# Side-chain chemistry of a minibinder against a sensor domain

A binder that lies along exposed β-strands has two chemical demands to meet: its backbone must find hydrogen-bond partners, and its side chains must suit the greasy and charged patches alongside. That was the problem posed by this target, a sensor domain-containing protein from the Terrabacteria group, whose sequence here may represent a single domain.

Target sequence: MSYAVLGKGSVGNIVGAPMGWEAVFTRPFQAFWVELPACNNWVDIGLPEVYDDPDLASFNGATTQTSATDQTHLVKQAVGVFASNDAADRAFHRVVDRTVGCSGQTTAIHLDDGTTQVWSFAGGPS

Starting 64-residue minibinder: MSRRRRRRRRVLARARDGDDGIALLRSDDDPDPDAFRRAAREVLGDASDVVVEPLDLDLEPVPA

Structure prediction before any mutation:
Amino acid sequence: MSYAVLGKGSVGNIVGAPMGWEAVFTRPFQAFWVELPACNNWVDIGLPEVYDDPDLASFNGATTQTSATDQTHLVKQAVGVFASNDAADRAFHRVVDRTVGCSGQTTAIHLDDGTTQVWSFAGGPS
Amino acid sequence: MSRRRRRRRRVLARARDGDDGIALLRSDDDPDPDAFRRAAREVLGDASDVVVEPLDLDLEPVPA
């Protein structure tokens, strides 16, 4: 059975609000860079450093928002299917490993549109 | 009265033995944790065989 991202109706049920916009994508991508690379996977999901793997067989993602111009509610999904269970397990642990080292940090995030945001981070795996 | 910290929830899920997929979900809200875990199981198909590993992260955007 193939894995499938949730549609905006189902996402609306999760967040308790109507969702009027969605976009799907079939490749991992990163539309930003950070000054502290340990924080990459705290900023977003679906990144090439997790999913770009020779054993990646397919990738499906979706971003769902309140509207095309309103990000009051935003849910993102990233689903990868790999050539083997072992490859999927390595990707799982890669996600976990790449979320270490960002807690307690503050970094600038440079978006591809040229804007800069500053974020501070807490929590996460110890 | 202090404000609650803004959370960005993440759930990492994978199916049990014999499955080749992982799923990550991210919400910029603070959704019901059980609803969010059920959603991850739906993404991966038959929920009875899915192992869900929550990966909750706390993020505070600091607007410029």
């Amino acid at each position: 059975m193939s894995y499938a991202v949730l549609g905006k109706g189902s996402v609306g049920n999760i967040v308790g609000a109507p969702m009027g916009w969605e976009a799907v994508f079939t490749r991992p991508f990163q539309a930003f860079w950070v000054e502290l690379p340990a924080c990459n996977n705290w900023v977003d999901i679906g990144l090439p450093e997790v999913y770009d793997d020779p054993d990646l067989a397919s990738f499906n993602g979706a971003t769902t928002q309140t509207s095309a111009t309103d990000q009051t509610h935003l849910v993102k999904q990233a689903v990868g299917v790999f050539a083997s269970n072992d490859a999927a397990d390595r990707a799982f642990h890669r996600v976990v490993d790449r979320t270490v080292g960002c807690s307690g940090q503050t970094t600038a995030i440079h978006l591809d549109d040229g804007t800069t945001q500053v974020w501070s981070f807490a929590g996460g795996p110890s | 009265m202090s404000r609650r910290r803004r959370r960005r929830r993440r759930v990492l899920a994978r199916a049990r033995d014999g499955d080749d997929g992982i799923a990550l979900l991210r919400s910029d809200d603070d959704p019901d944790p059980d609803a969010f875990r059920r959603a991850a199981r739906e993404v991966l198909g038959d929920a009875s065989d899915v192992v869900v590993e929550p990966l909750d992260l706390d993020l505070e955007p600091v607007p410029a």

All structures and binding outcomes below were predicted by a computer model, not measured. At each step, a script made substitutions in the reference, meaning the best binder so far.

## 1. Positions 26, 42, 56 and 59

The substitutions were p.Arg26Lys, p.Glu42Trp, p.Asp56His and p.Leu59Val. Binder Arg26 had formed a salt bridge with target Asp44, while Glu42 touched target Leu6, Asp56 paired with the Gly124 backbone, and Leu59 lay against Trp42, Trp119 and Phe121.

Predicted affinity decreased, so the starting design remained the reference. Lys26 lacked the salt bridge, His56 lost the backbone pairing, and the shorter Val59 no longer reached target Trp42. Any of these losses could have contributed.

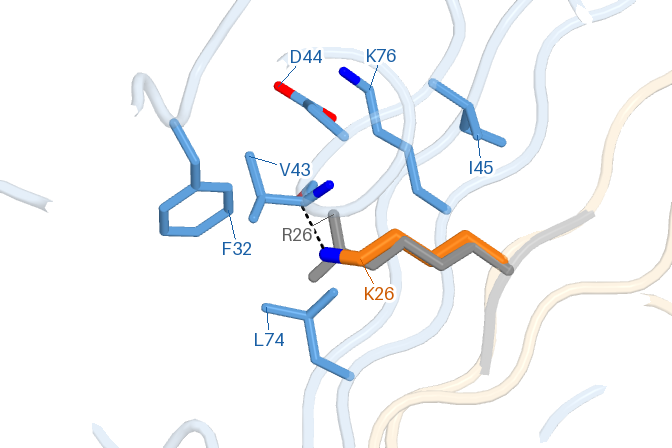
Close-up of p.Arg26Lys near target Val43, Asp44, Ile45 and Lys76, with the old side chain gray, the new one orange and target residues blue. These views use one predicted model apiece and draw its polar contacts as dashes; the discussion ignores those that don't recur across predictions.

## 2. Positions 23 and 26

Both p.Ala23Leu and p.Arg26Ile fell in the binder's second strand. Ala23 had only grazed target Ala78 and Val79, and Arg26, though bridged to Asp44, sat near the like-charged target Lys76.

Predicted affinity was far higher, and this variant became the reference. The strand slid by one residue: Leu23 took over from binder Ile22, pairing with target Gly80 and nestling against Tyr51, Ala91 and Phe92. Ile26 rested on target Gln77. Burying leucine among aromatic rings and removing a repulsion may both have helped.

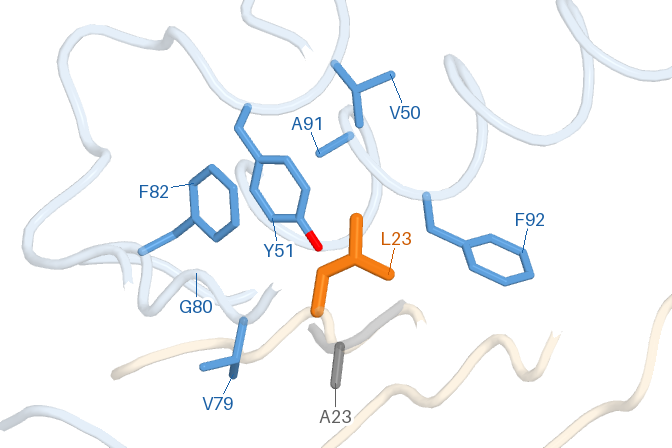
The p.Ala23Leu site with target Tyr51, Gly80, Ala91 and Phe92.

## 3. Positions 57 and 60

The third strand received p.Leu57Met and p.Glu60Gln. Binder Leu57 had touched target Trp42, and Glu60 had paired with the backbone of target Ser120.

Predicted affinity was essentially unchanged, and the reference stayed. Both contacts survived, probably because methionine offers similar nonpolar bulk and backbone pairing does not require a charged side chain.

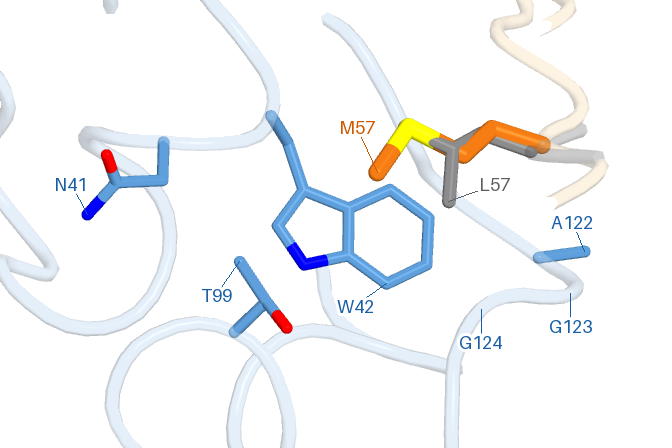
The p.Leu57Met site beside target Asn41, Trp42 and Thr99.

## 4. Positions 23 and 46

This step combined p.Leu23Gly with p.Asp46Glu. Binder Leu23 had occupied the pocket at target Tyr51 and Phe92, whereas Asp46, in a loop, had scarcely met target Tyr3.

The variant was far less likely to bind, by the model, and was dropped. No reliable arrangement of the complex emerged. Glycine was the likelier cause, since it removes the packing side chain and makes a strand more flexible.

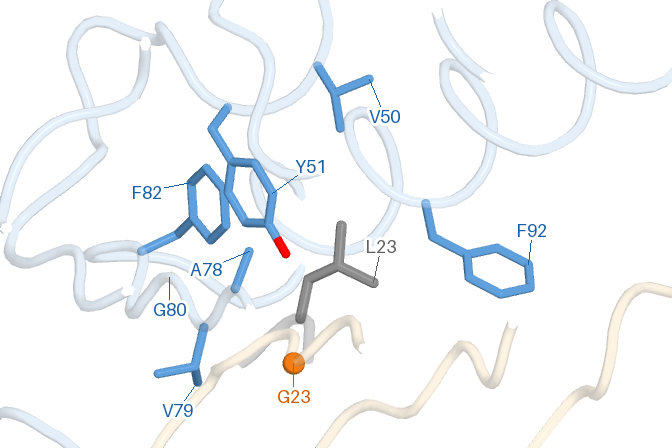
The p.Leu23Gly variant overlaid on the reference pose, near target Tyr51, Gly80 and Phe92.

## 5. Positions 6, 17, 47 and 59

Here p.Arg6Leu, p.Asp17Glu, p.Ala47Lys and p.Leu59Phe were tried together. Binder Arg6 had brushed target Trp119, Asp17 had touched target Met1 and hydrogen-bonded to Tyr3, and Ala47 had also met Tyr3. Leu59 had lain against the target's Trp42, Trp119 and Phe121.

Predicted affinity decreased sharply, and none was kept. Phe59 retained all three aromatic partners and Leu6 gained packing on target Trp119, while Glu17 lost touch with Met1. These modest differences did not explain the drop.

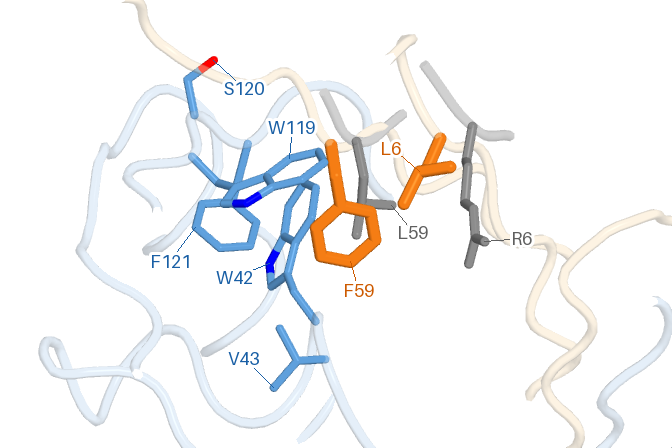
The p.Leu59Phe and p.Arg6Leu sites with target Trp42, Trp119 and Phe121.

## 6. Positions 23, 25, 60 and 62

The set comprised p.Leu23Met, p.Leu25Tyr, p.Glu60Leu and p.Val62Leu. Binder Leu23 had filled the aromatic pocket, with Leu25 nearby on target Ile45 and Tyr51. Glu60 had paired with target Ser120, and Val62 had covered Val118, Trp119 and Ser120.

The variant was predicted to bind worse and was set aside. Met23 preserved the pocket contacts, but Tyr25 exchanged target Tyr51 for Val95, and Leu62 packed only on Val118. The larger side chains may have fitted less closely.

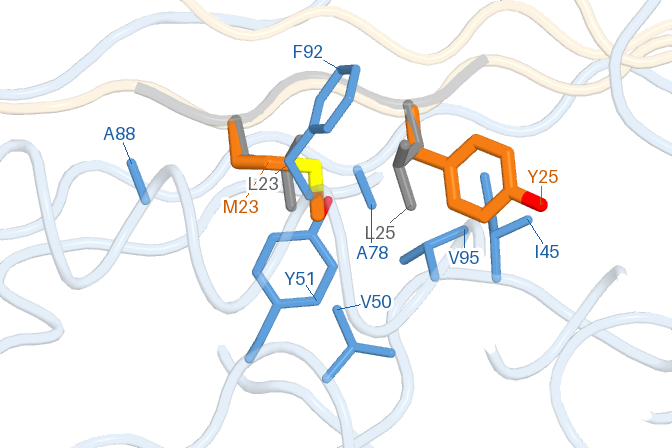
The p.Leu23Met and p.Leu25Tyr sites among target Ile45, Tyr51, Phe92 and Val95.

## 7. Positions 27, 36 and 42

Next came p.Ser27Asp, p.Phe36Leu and p.Glu42Asp. Binder Ser27 had touched target Ile45 and paired with the Lys76 backbone. In the binder's helix, Phe36 had rested on target Ile14, Val15 and Val75, and Glu42 had skimmed Leu6.

Predicted affinity increased, making this the new reference. Asp27 kept serine's contacts and Leu36 had no consistent partner, while binder Leu12, Ala39 and Glu53 gained packing on target Val95, Ile14 and Phe92, respectively. A negative charge near target Lys76 might have been favorable, although no salt bridge appeared.

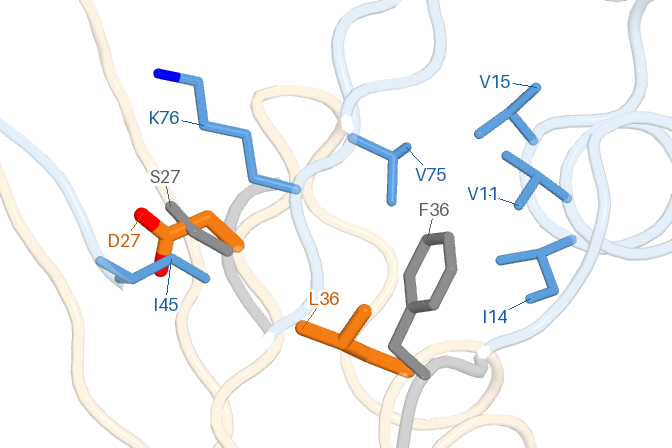
The p.Ser27Asp and p.Phe36Leu sites with target Ile14, Val15, Val75 and Lys76.

## 8. Positions 25, 28, 47 and 61

This variant carried p.Leu25Ile, p.Asp28Val, p.Ala47Leu and p.Pro61Ala. The original binder residues had packed on target Ile45, Val75, Tyr3 and Trp119, respectively.

Its predicted affinity was lower, and the reference stood. All four contacts persisted, and Ile25 added target Tyr51. Hydrogen bonds were both lost and gained elsewhere, leaving no clear cause.

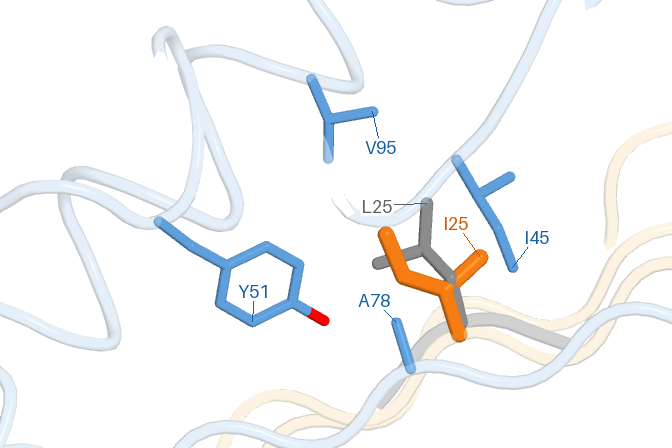
The p.Leu25Ile site with target Ile45, Tyr51, Ala78 and Val95.

## 9. Positions 10, 13 and 23

The substitutions were p.Arg10Gln, p.Ala13Asp and p.Leu23Gln. Binder Arg10 had hydrogen-bonded to the backbone of target Asn41, Ala13 had lain at the edge of Phe92, and Leu23 had sat against Tyr51, Ala91 and Phe92.

Together they were expected to reduce affinity greatly and were discarded. The model could not place the binder with confidence. Burying glutamine's polar amide in the aromatic pocket was plausibly costly, though the other substitutions may have shared responsibility.

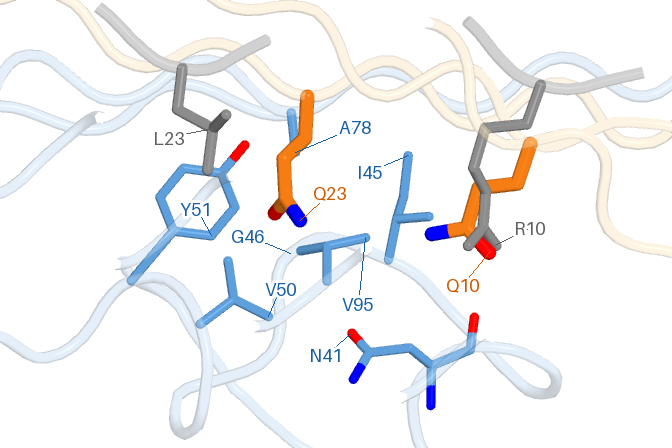
The variant with p.Leu23Gln and p.Arg10Gln overlaid on the reference pose, near target Asn41, Ile45 and Tyr51.

## 10. Positions 17, 19, 25 and 30

This step joined p.Asp17Phe, p.Asp19Leu, p.Leu25Val and p.Asp30Lys. Binder Asp17 had hydrogen-bonded to target Tyr3, and Asp19 to the Asn85 backbone. Leu25 had touched target Ile45, while Asp30 had made only glancing contact with Val15 and His73.

Predicted affinity was much lower, so nothing was carried forward. Val25 still met target Ile45, but Phe17 and Leu19 lost the hydrogen bonds. Nonpolar residues probably suited this turn of the binder poorly.

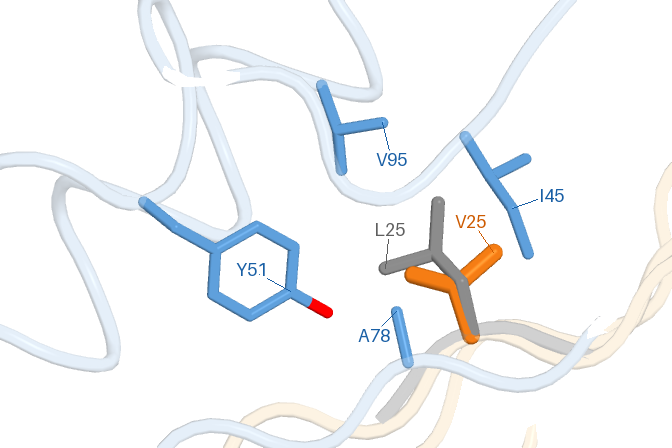
The p.Leu25Val site beside target Ile45, Tyr51, Ala78 and Val95.

## 11. Positions 10, 13 and 25

Here the binder received p.Arg10Asn, p.Ala13Leu and p.Leu25Val. Its Arg10 had reached the backbone of target Asn41, Ala13 had grazed Phe92, and Leu25 had touched Ile45 and paired with Ala78.

The variant was less likely to bind, by the model, and was not retained. Val25 kept both contacts and Leu13 found no lasting partner. Asn10 lost the hydrogen bond, perhaps because asparagine lacks arginine's reach.

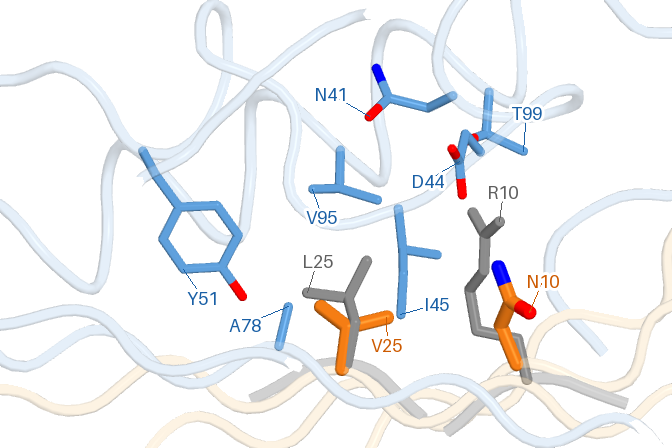
The p.Leu25Val and p.Arg10Asn sites near target Asn41, Ile45 and Ala78.

## 12. Positions 12, 14, 42 and 59

The set was p.Leu12Val, p.Arg14Lys, p.Asp42Gln and p.Leu59Tyr. Binder Leu12 had packed on target Phe92 and Val95, Arg14 had formed a salt bridge with Asp89, and Asp42 had hardly reached Leu6. Leu59 had faced the target's Trp42, Trp119 and Phe121.

These substitutions were expected to enhance affinity, and all entered the reference. Val12 met target Phe92 and Val96, Lys14 kept the salt bridge, and Gln42 settled on Leu6. Tyr59 retained the aromatic packing and added a hydrogen bond to the backbone of target Trp42. Its hydroxyl, which valine and phenylalanine lack, may have helped, but was never tested alone.

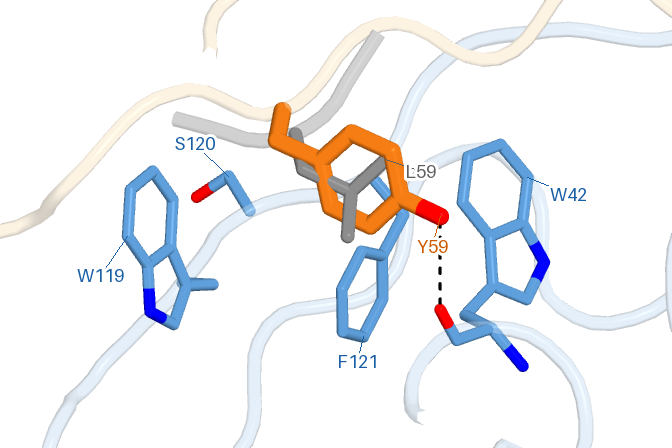
The p.Leu59Tyr site among target Trp42, Trp119 and Phe121.

## 13. Positions 1 and 9

The pair tried was p.Met1Ala and p.Arg9Asp. Binder Met1 had packed on target Trp119 and hydrogen-bonded through its backbone to Gln117, while Arg9 had brushed target Ser126.

Predicted affinity decreased, leaving the reference in place. Neither new residue held a stable contact, and binder Arg8 let go of target Leu74. Alanine was probably too small to cover the tryptophan, though the charge reversal could also have mattered.

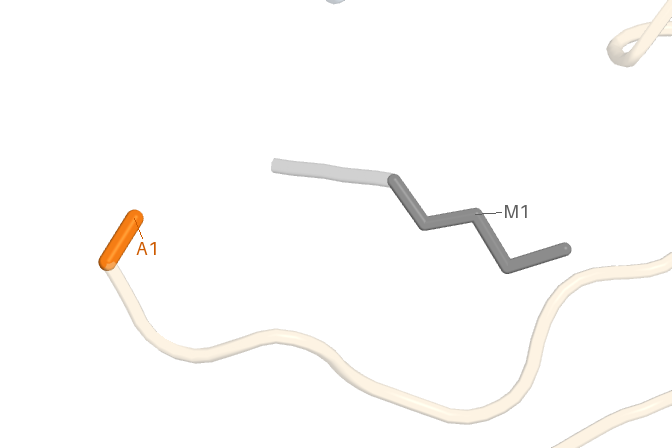
The p.Met1Ala site with the reference overlaid on the new pose, no target residue being near enough to draw.

## 14. Positions 20, 24, 60 and 62

This variant combined p.Asp20Glu, p.Leu24His, p.Glu60Met and p.Val62Gly. Binder Asp20 and Leu24 had rested on target Val81 and Val79. Glu60 had paired with target Ser120, and Val62 with Val118 while also touching Trp119.

It was predicted to bind far worse and was dropped. The pose shifted, with Glu20, His24 and Met60 pairing with target Phe82, Ala78 and Val118, respectively, and Gly62 coming loose. Losing two nonpolar side chains may have unsettled the alignment of both strands.

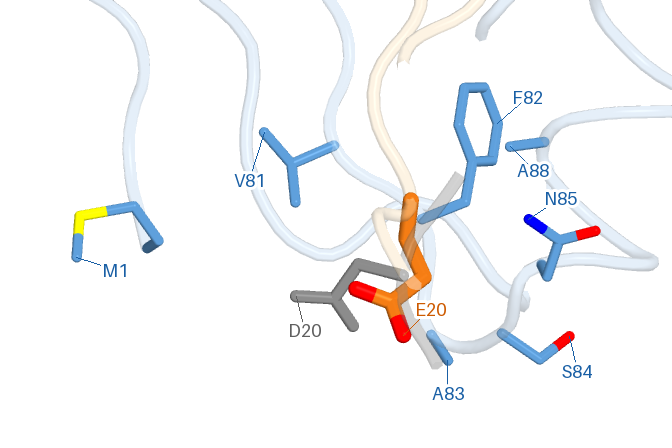
The p.Asp20Glu site near target Val81, Phe82 and Ser84.

## 15. Positions 23, 42, 44 and 47

The substitutions were p.Leu23Gln, p.Gln42Lys, p.Leu44Phe and p.Ala47Ile. Binder Leu23 had filled the aromatic pocket and paired with target Gly80. Gln42 had touched target Leu6, and Leu44 and Ala47 had both skirted Tyr3.

Predicted affinity decreased steeply, and the reference was kept. Gln23 moved two residues along the target strand to pair with Ala78, again suggesting that the pocket disfavored a polar group. New contacts from Lys42 to target Ser10 and from Phe44 to Tyr3 evidently did not compensate.

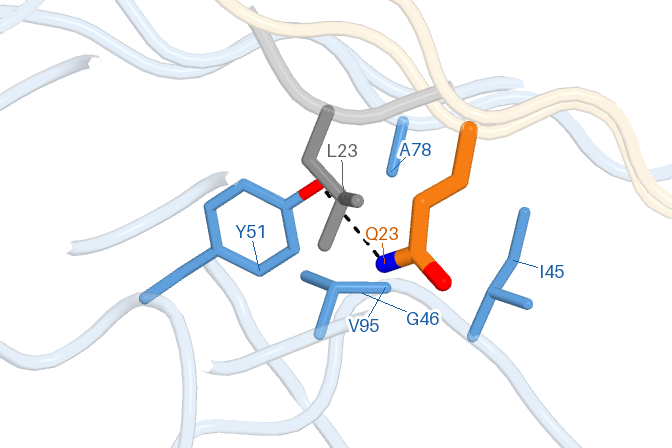
The p.Leu23Gln site near target Ile45, Tyr51, Ala78 and Val95, with the reference overlaid on the new pose.

## 16. Positions 10, 17, 25 and 44

This step brought p.Arg10Asp, p.Asp17Gly, p.Leu25Val and p.Leu44Met. Binder Arg10 had hydrogen-bonded to target Asn41 and Asp17 to Tyr3. Leu25 had spanned target Ile45 and Val95, and Leu44 had lightly touched Tyr3.

The variant was much less likely to bind, by the model, and was discarded. Both hydrogen bonds disappeared, and Val25 no longer reached target Val95. Shorter side chains at three contact points probably added up to the loss.

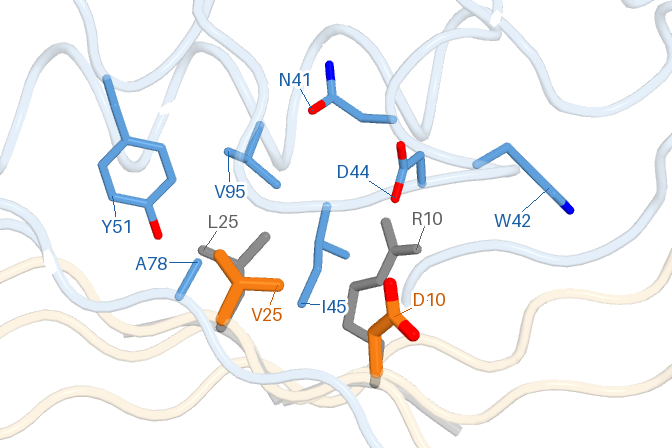
The p.Leu25Val and p.Arg10Asp sites with target Asn41, Asp44, Ile45 and Val95.

## The resulting design

The best design came from step 12 and carried p.Leu12Val, p.Arg14Lys, p.Ala23Leu, p.Arg26Ile, p.Ser27Asp, p.Phe36Leu, p.Glu42Gln and p.Leu59Tyr. Its predicted affinity was far higher than the starting design's, and its interface was modelled with confidence.

Final sequence: MSRRRRRRRRVVAKARDGDDGILLLIDDDDPDPDALRRAARQVLGDASDVVVEPLDLDYEPVPA

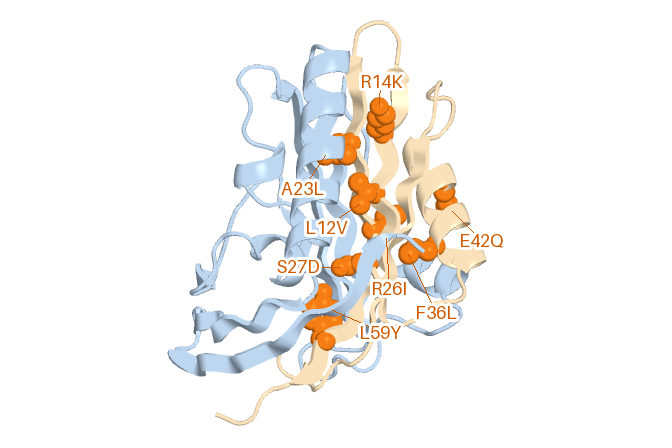
The whole final complex, with the target pale blue, the binder pale orange and side chains that differ from the start as orange spheres.

## What the predictions favored

The predictions favored two binder strands paired with the target's backbone, one along target Lys76 to Phe82 and the other along Val118 to Ser126. Because substitutions came in groups, the preferences at single positions remain inferences.

The strongest pattern was leucine at binder position 23, against target Tyr51, Ala91 and Phe92. Nonpolar residues at binder positions 24 to 26 accompanied it, with leucine at 25 faring best. Tyrosine at 59 suited the target's Trp42, Trp119 and Phe121, while binder Met1 and Val62 also covered Trp119. The favored polar contacts were a long hydrogen-bond donor at binder position 10 for target Asn41, a positive charge at 14 for Asp89, and aspartates at 17 and 19 near Tyr3 and Asn85.

The changes to avoid, by the model, were glycine or glutamine at binder position 23, shorter side chains at 10 or 25, nonpolar replacements at 17 and 19, and substitution sets that pulled the paired strands out of this alignment.